# Antibody substitutions against a bacterial NAD(P)(+) transhydrogenase

The target, from a bacterial Si-specific NAD(P)(+) transhydrogenase: MSYVGATEVELTKSSIPYEVGVARYRELARGQIAGDSYGMLKLLVSTEDLKLLGVHIFGTSATEMVHIGQAVMGCGGSVEYLVDAVFNYPTFSEAYKNAALDVMNKMRALNQFRR

The starting antibody Fv: VH: QVQLVQSGAEVKKPGSSVKVSCKASGGRISTYRISWVRQAPGQGLEWMGWIFSLFDFENYAQKFQGRVIITADESSNTAYMELNSLKSEDTAVYYCAKLSYYPVPSPDSNELEAFNIWGQGTMVTVSS VL: DIVLTQTPLSLPVSLGDQASISCRSSQSLKDSYGTNQLHWYLQKPGQSPKLLIYKASNRQSGVPDRFSGSGSGTDFTLKISRVEAEDLGVYFCSQSLSYRTVTFGAGTKLELK

Structure prediction before any mutation:
């Protein structure tokens, strides 16, 4: 397990509103090639400014992949960047895009409900 | 270099609708949040809403909720703002403005979170 | 919603004067990364607004260095060290902290005495 930023426990204790996006390795071509069906990437995203609050990765290459999230956070990027980004195929780094899309789908649904 | 060009001035009667266009060039409209901002004569700036067309995701200021519809057409690279049930107090210049997120962090990351490009404005006059 | 209060609303100056414009926010404008999401625009007569300062203190490309922005959290200031004729117009502060809303200050008209 590798992570950068906050944990869900920390965010909950601090009453910081967030949404979770998940990508599972079994859904990625590279995860299927590597035989890692249990690996996953989780994004914690602020529901207020769409910034990354945390990135948590289990599985193959987790310690290398977490640096992508760290770089996005260091450059002031939001989950929007990850949705529009082009990642090499097949890599585990595609997990970032899939998790970011999961966040944005949840945010869109939440936004329409709040109307 | 991105440019936003808006449709021409319109004169409308109360109770009708107006649809203003905002055509982008020098970039794809899907990579931007396109906002609509209006300014009544002699008044300040008032944000109406935005669209993020890549996600088919739009959001409206509470004041305009139910009266404004913001859309985008990627094939024509054009955003639209439609304001319904017009009143005389809707007489204003309507601007589209780009608040972009960039797909890659860059020295120009300032464009991600401020309105760095504005359309020329469209005067909409609502009178009997 | 986040309210931005600009002072003064009108600022008469002579050319060459220093000018200082305040923007106060009803809540902190620091995002999740600690970045102040406060921006300054100038609208000259008959023109669209133009971005001057983004994220409290960063000058947009092409903006003269006589413009400077400062402040953090809830209190922000735009300064013009020596006012020139091309600087006349209305200055707006704006916040983009929440992705759901954008708000503007009421504006400060910089005009000749």
């Amino acid at each position: 397990m590798s992570y950068v930023g906050a944990t869900e426990v920390e965010l909950t204790k601090s009453s910081i509103p967030y949404e979770v996006g998940v990508a599972r390795y079994r859904e990625l071509a590279r995860g299927q090639i590597a035989g890692d069906s249990y690996g996953m990437l989780k994004l914690l995203v602020s529901t207020e400014d769409l910034k990354l609050l945390g990135v948590h990765i289990f599985g193959t290459s987790a310690t290398e992949m977490v640096h992508i999230g760290q770089a996005v956070m260091g450059c002031g990027g939001s989950v929007e960047y990850l949705v529009d980004a082009v990642f090499n195929y097949p890599t585990f780094s595609e997990a970032y895009k899939n998790a970011a899309l999961d966040v944005m789908n949840k945010m869109r649904a939440l936004n329409q409900f709040r109307r | 270099q991105v440019q936003l060009v808006q449709s021409g001035a319109e004169v409308k009667k109360p109770g009708s609708s107006v649809k203003v266009s905002c055509k982008a060039s020098g970039g794809r409209i899907s990579t931007y949040r396109i906002s609509w901002v209006r300014q009544a004569p002699g008044q300040g700036l008032e944000w109406m809403g935005w669209i993020f067309s890549l996600f088919d995701f739009e959001n409206y200021a509470q004041k305009f909720q139910g009266r404004v519809i913001i859309t985008a057409d990627e094939s024509s690279n054009t955003a639209y703002m439609e304001l319904n049930s017009l009143k005389s107090e809707d007489t204003a210049v309507y601007y589209c403005a780009k608040l972009s997120y960039y797909p890659v962090p860059s020295p120009d990351s300032n464009e991600l979170e401020a309105f760095n490009i504005w359309g020329q404005g469209t005067m909409v006059t609502v009178s009997s | 919603d986040i309210v931005l209060t600009q002072t003064p609303l009108s600022l008469p100056v002579s050319l060459g004067d220093q000018a200082s414009i305040s923007c106060r926010s009803s809540q902190s404008l620091k995002d999740s990364y600690g970045t102040n999401q406060l921006h300054w625009y100038l609208q000259k007569p008959g023109q669209s607004p133009k971005l001057l300062i983004y994220k409290a203190s960063n000058r947009q490309s092409g903006v003269p260095d006589r413009f400077s922005g400062s402040g953090s959290g809830t209190d922000f200031t735009l300064k013009i060290s020596r006012v020139e004729a091309e600087d006349l117009g209305v200055y707006f502060c704006s916040q983009s902290l929440s992705y759901r809303t954008v708000t503007f200050g009421a504006g400060t008209k910089l005009e000749l005495k």

The site combines a target loop, T47 to L52, with a second loop around G76 and helical residues including E80, V83, D84, M104 and R108. The antibody's light chain mainly faces the loops, and its heavy chain the helices.

All structures and binding outcomes here are computed, not measured. Residues are numbered sequentially along each chain. Each step is compared with the parent sequence, the best design so far.

## Step 1: light-chain Y33R + Y99H

Predicted binding is much weaker, and no reliable pose emerges. In the parent, Y33 in CDR-L1 lies against target K51, M73, G76 and G77 and hydrogen-bonds to the backbone of L52 and G77. Y99 in CDR-L3 touches target L50 and M107. Arginine may be unwelcome beside a lysine, and histidine offers less hydrophobic surface.

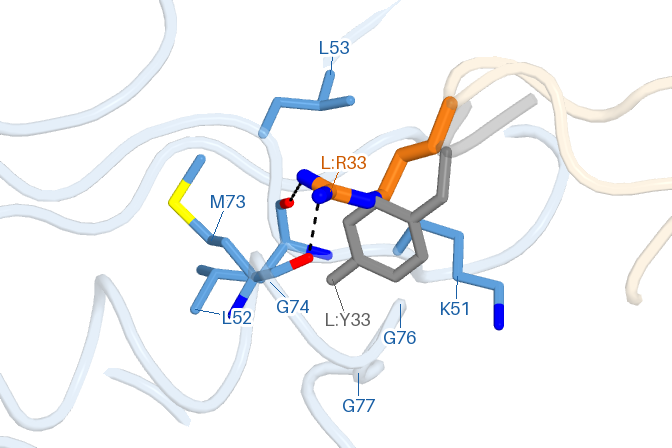
Light-chain Y33R near target K51, M73 and G77, with the old side chain gray, the new one orange and target residues blue. In every panel, a dashed line is a polar contact in that particular model; only those that persist from model to model count as bonds in the text.

## Step 2: heavy-chain R33N + light-chain S32R

The modelled interface deteriorates sharply, leaving the pose uncertain. Asparagine cannot keep the salt bridge from R33 in CDR-H1 to target E80. S32 in CDR-L1 hydrogen-bonds to target D49 and rests against K51, where a long, positive arginine plausibly fits poorly.

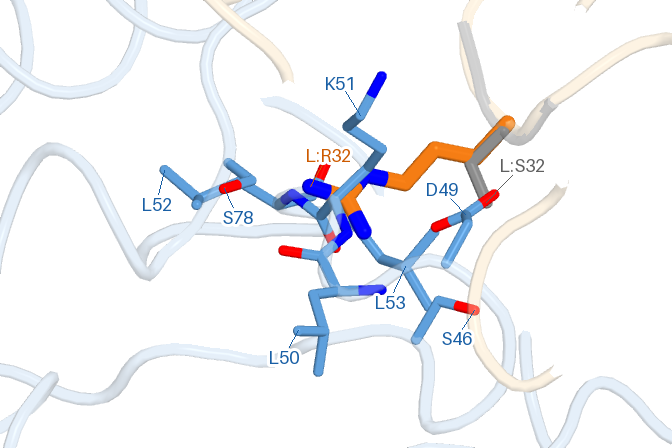
Light-chain S32R, overlaid on the parent pose, near target D49, K51 and L53.

## Step 3: heavy-chain N59S + light-chain Q37M

This pair is predicted to bind better and becomes the parent sequence. N59 in CDR-H2 only grazes target N111, as Q37 in CDR-L1 does K51. Neither replacement makes a lasting target contact, so the contacts leave the gain unexplained.

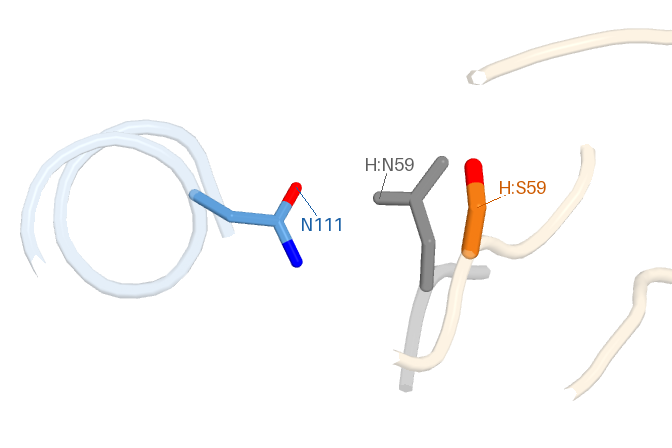
Heavy-chain N59S beside target N111.

## Step 4: heavy-chain F55V + light-chain S32W

The predicted effect is strongly negative, with no dependable pose. F55 in CDR-H2 covers target E80, V83 and M104, and valine has less reach. Tryptophan removes the S32 hydroxyl that bonds to target D49 and probably crowds the loop.

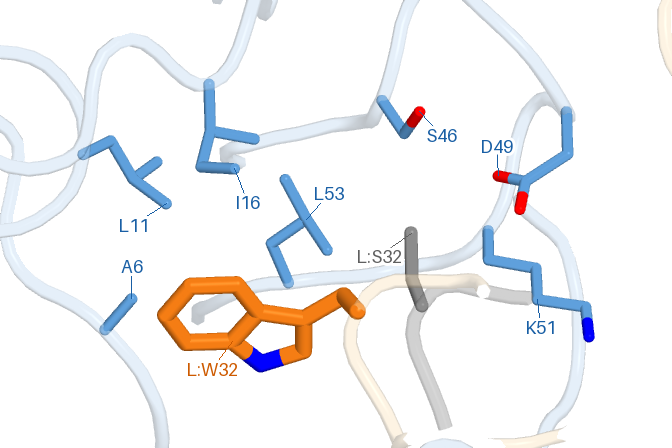
Light-chain S32W among target S46, D49, K51 and L53.

## Step 5: heavy-chain Y102F + light-chain D31G

Predicted binding becomes far weaker. Y102 in CDR-H3 contacts target Y81 and hydrogen-bonds to D84, whereas phenylalanine, lacking the hydroxyl, merely brushes Y81. Glycine in CDR-L1 gives up the salt bridge from D31 to target K51. A new bond from light-chain S98 to the target E48 backbone apparently cannot compensate.

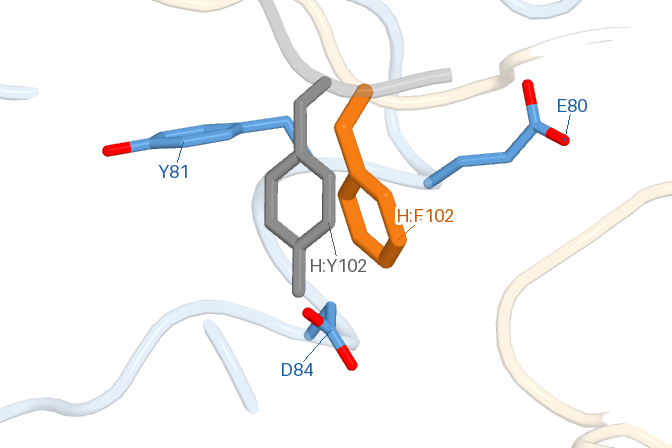
Heavy-chain Y102F near target E80, Y81 and D84.

## Step 6: heavy-chain F55Q + light-chain Y33E

The variant is predicted to bind much worse and cannot be placed with confidence. Both aromatic rings give way to flexible polar side chains. Glutamate could in principle pair with target K51, but is unlikely to reproduce tyrosine's fit against M73 and the glycines.

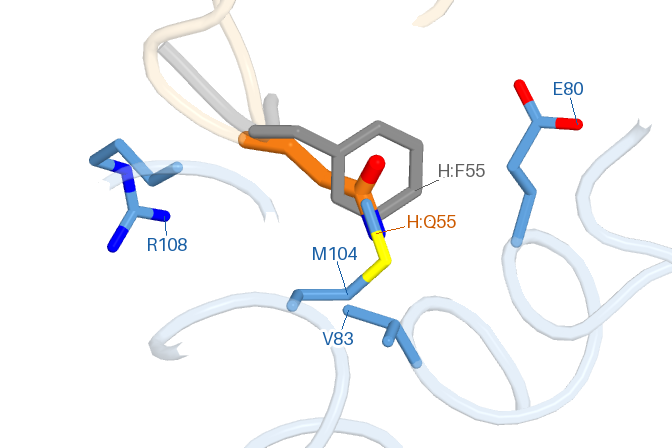
Heavy-chain F55Q, overlaid on the parent pose, near target V83, M104 and R108.

## Step 7: light-chain L97Y + R100H

Here the modelled interface deteriorates badly. In CDR-L3, Y97 presses against target E48, which leucine hardly reached. H100 contacts and hydrogen-bonds to target R114, relieving a like-charge pairing, but loses arginine's salt bridge to E48 and its bond to the T47 backbone. The exchange may cost more than it returns.

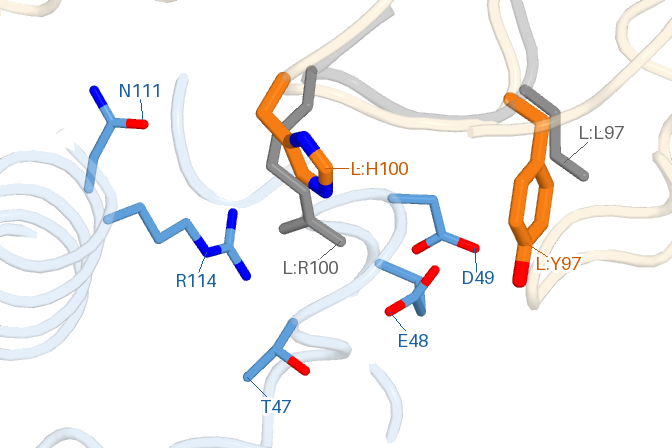
Light-chain L97Y + R100H near target T47, E48 and R114.

## Step 8: light-chain D31N + Y99F

Although both substitutions are conservative, predicted binding is far weaker and the pose unresolved. Asparagine removes the charge that pairs with target K51. Phenylalanine could retain the ring contacts and the backbone bond to target E48, so the lost charge is a plausible cause, though the hydroxyl may matter too.

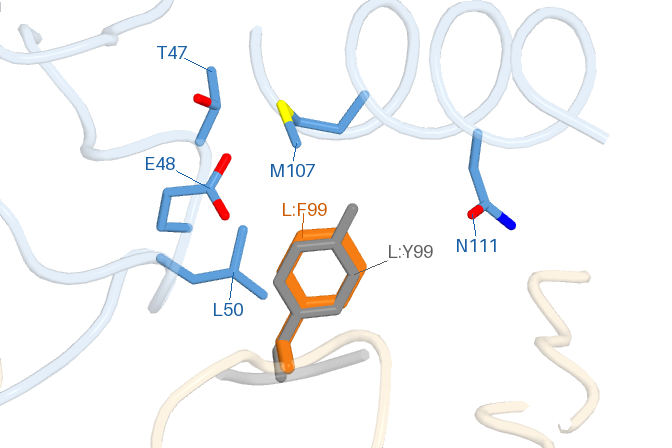
Light-chain Y99F near target E48, L50 and M107.

## Step 9: heavy-chain F57V + light-chain S32N

A large negative effect is predicted, without a trustworthy pose. F57 in CDR-H2 spans target M104, M107 and R108, a surface valine is probably too small to cover. Asparagine stays polar, but may not match serine's bonding geometry at target D49.

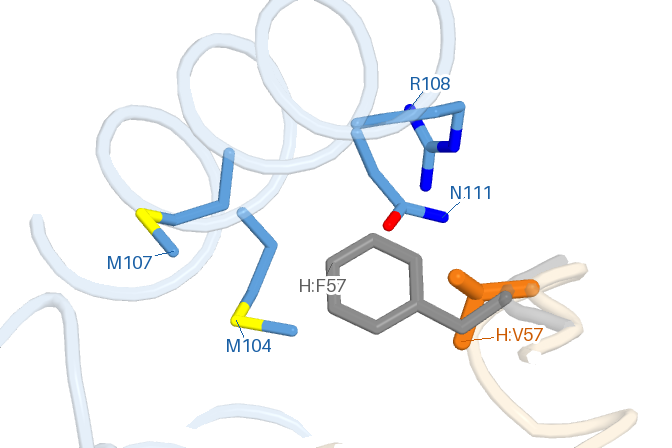
Heavy-chain F57V, overlaid on the parent pose, near target M104, M107 and R108.

## Step 10: heavy-chain F55S + light-chain S32T

Predicted binding is about the same, and the parent stays. S55 loses target E80 and V83 but keeps M104 and the backbone bond to R108. T32 preserves serine's bonds to target D49 and adds contact with L53. Light-chain R100 loses its salt bridge to target E48, while light-chain Q27 gains a hydrogen bond there. Gains and losses may cancel, but the F55 ring appears dispensable in this combination.

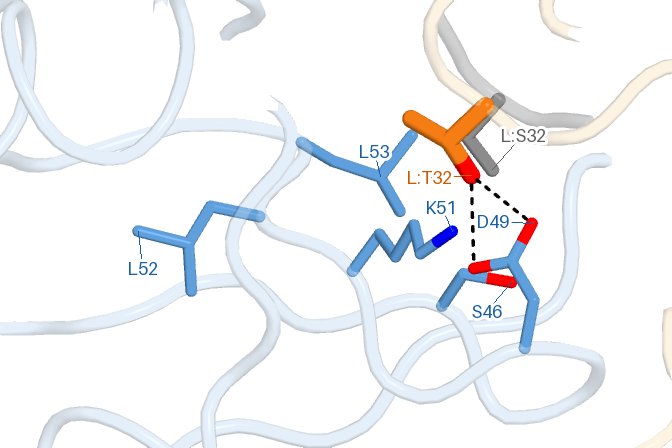
Light-chain S32T beside target D49, K51 and L53.

## Step 11: heavy-chain R33K + P103G

The predicted effect is neutral, so neither substitution is kept. Lysine maintains the salt bridge to target E80, suggesting that either positive side chain can serve. In CDR-H3, glycine largely gives up proline's packing against target C75, G77 and Y81, at no evident net cost.

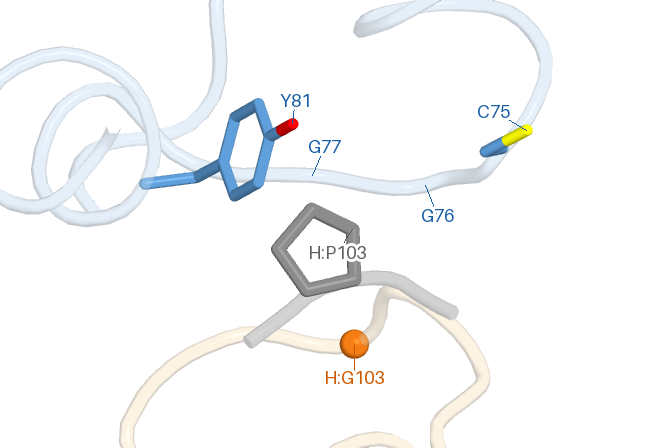
Heavy-chain P103G near target C75, G77 and Y81.

## Step 12: heavy-chain L54I + L99K

The modelled interface holds level, and the parent is retained. Isoleucine in CDR-H2 loses leucine's contact with target D84, while heavy-chain T31 gains a hydrogen bond to that residue. K99 in CDR-H3 just reaches target E80, without forming a salt bridge.

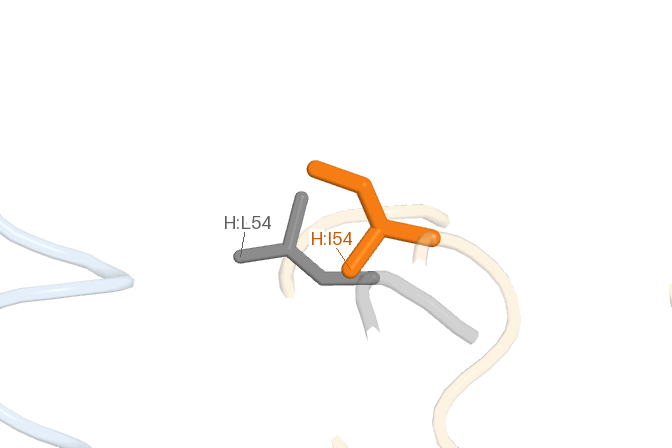
Heavy-chain L54I, with the parent overlaid on the new pose and no target residue close enough to draw.

## Step 13: heavy-chain E58Y + P103I

This variant is predicted to bind worse. Isoleucine touches the same target residues as proline. In CDR-H2, Y58 bonds to target N111 through its backbone but forfeits glutamate's salt bridge to R115. That loss may contribute, as may altered CDR-H3 flexibility.

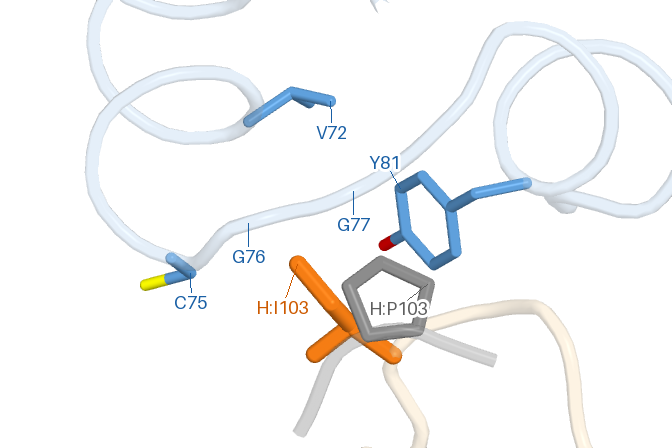
Heavy-chain P103I near target C75, G77 and Y81.

## Step 14: heavy-chain L99K + E111S

The modelled interface improves, making this the new parent sequence. Both positions lie in CDR-H3, where K99 has no stable target contact and S111 only skims target C75. Elsewhere in the heavy chain, T31 bonds to target D84, F55 reaches N105 and the D56 backbone bonds to R108, while Y102 and P103 lose some packing.

A more positive loop may suit the region around target E80 and D84, or the loop may settle differently. L99K brought no net gain alongside L54I, so E111S or the combination may be what matters.

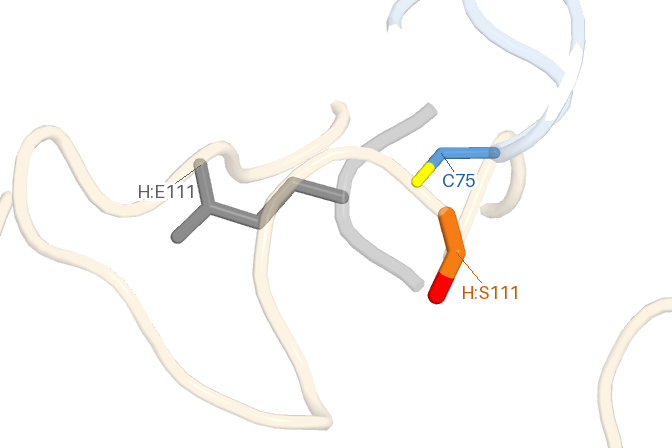
Heavy-chain E111S near target C75, with the parent overlaid on the new pose.

## Step 15: heavy-chain D108P + light-chain L97V

Predicted binding hardly changes, and the pair is set aside. Heavy-chain position 108 in CDR-H3 stays clear of the target, and V97, like leucine, only skirts target E48 and D49. Heavy-chain E113 trades its salt bridge to target K51 for proximity to the like-charged E80, perhaps offset by heavy-chain Y102 regaining target Y81.

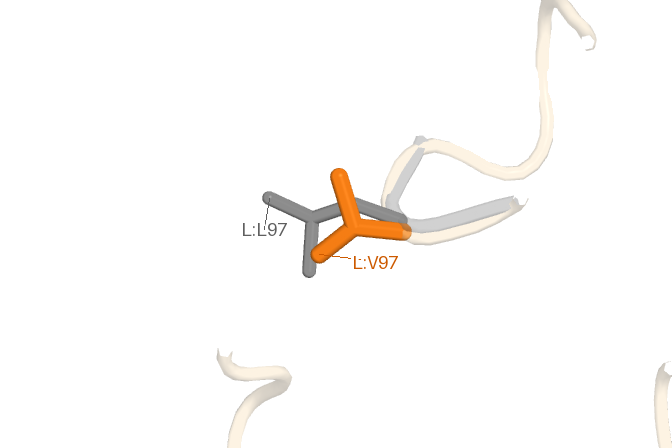
Light-chain L97V, with no target residue close enough to draw.

## Step 16: heavy-chain L54Q + F55T

The predicted effect is negative. Q54 gains packing with target V83 and a hydrogen bond to D84, but T55 loses L101 and N105. The bonds from heavy-chain T31 and D56 also disappear, despite new contacts elsewhere. Since serine was tolerated at position 55 in another combination, small size alone is an incomplete explanation.

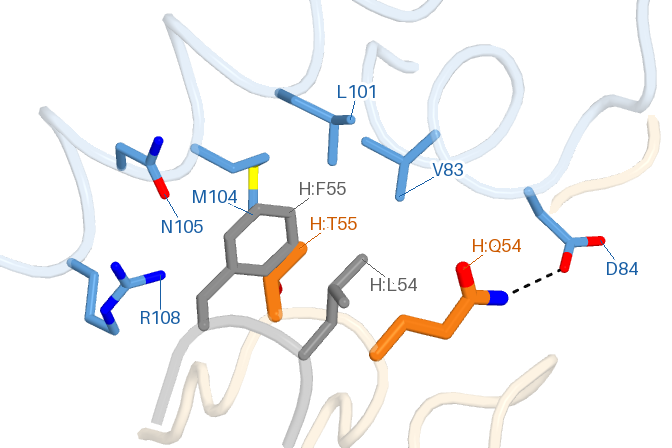
Heavy-chain L54Q + F55T near target V83, D84, L101 and M104.

## Step 17: heavy-chain F55W + light-chain L97I

Predicted binding is weaker. I97 stays as peripheral as leucine. W55 still covers target V83, L101 and M104, but loses N105 and the backbone bond to R108. Heavy-chain F52 loses its packing and T31 its hydrogen bond, suggesting that the larger ring displaces its neighbours.

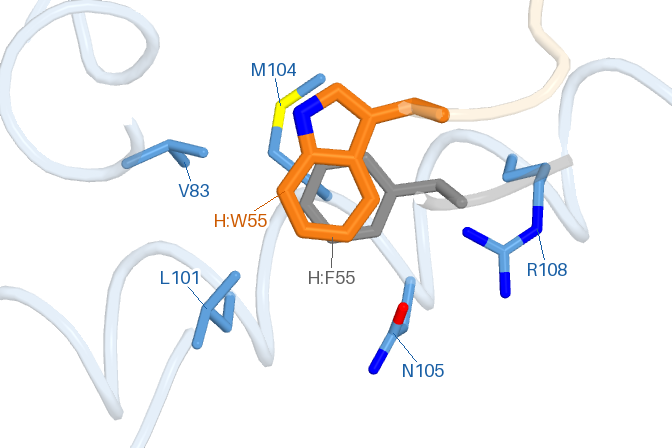
Heavy-chain F55W near target V83, L101, M104 and R108.

## What the predictions favor

The best design carries heavy-chain N59S + L99K + E111S and light-chain Q37M: VH: QVQLVQSGAEVKKPGSSVKVSCKASGGRISTYRISWVRQAPGQGLEWMGWIFSLFDFESYAQKFQGRVIITADESSNTAYMELNSLKSEDTAVYYCAKKSYYPVPSPDSNSLEAFNIWGQGTMVTVSS VL: DIVLTQTPLSLPVSLGDQASISCRSSQSLKDSYGTNMLHWYLQKPGQSPKLLIYKASNRQSGVPDRFSGSGSGTDFTLKISRVEAEDLGVYFCSQSLSYRTVTFGAGTKLELK

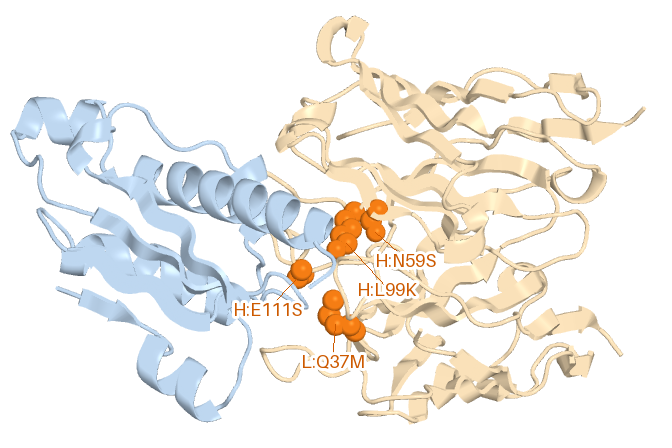
The final complex, with the target pale blue, the antibody pale orange and side chains that differ from the start as orange spheres.

This design is predicted to bind far better than the start, with a moderately confident interface. Its substitutions all lie outside the main contacts. Because every step changes a pair of residues, preferences at single positions remain inferences.

At the target's loops, the predictions favor light-chain D31 for its negative charge beside K51, a small hydroxyl side chain at light-chain 32 for D49, and light-chain Y33 for packing and bonds to the target backbone. Light-chain Y99 and R100 complete the grip around target E48.

At the helices, they favor arginine or lysine at heavy-chain 33 opposite target E80, and heavy-chain F52, F55 and F57 over the hydrophobic surface around V83, M104 and M107. Heavy-chain T31 supplies a hydrogen bond to target D84, and the CDR-H2 backbone bonds to R108.

The changes to avoid are bulk at light-chain 32 or heavy-chain 55, replacement of the light-chain tyrosines, shrinking heavy-chain F57, and removing charge from light-chain D31, light-chain R100 or heavy-chain R33. The predictions favor keeping this core and varying the residues around it.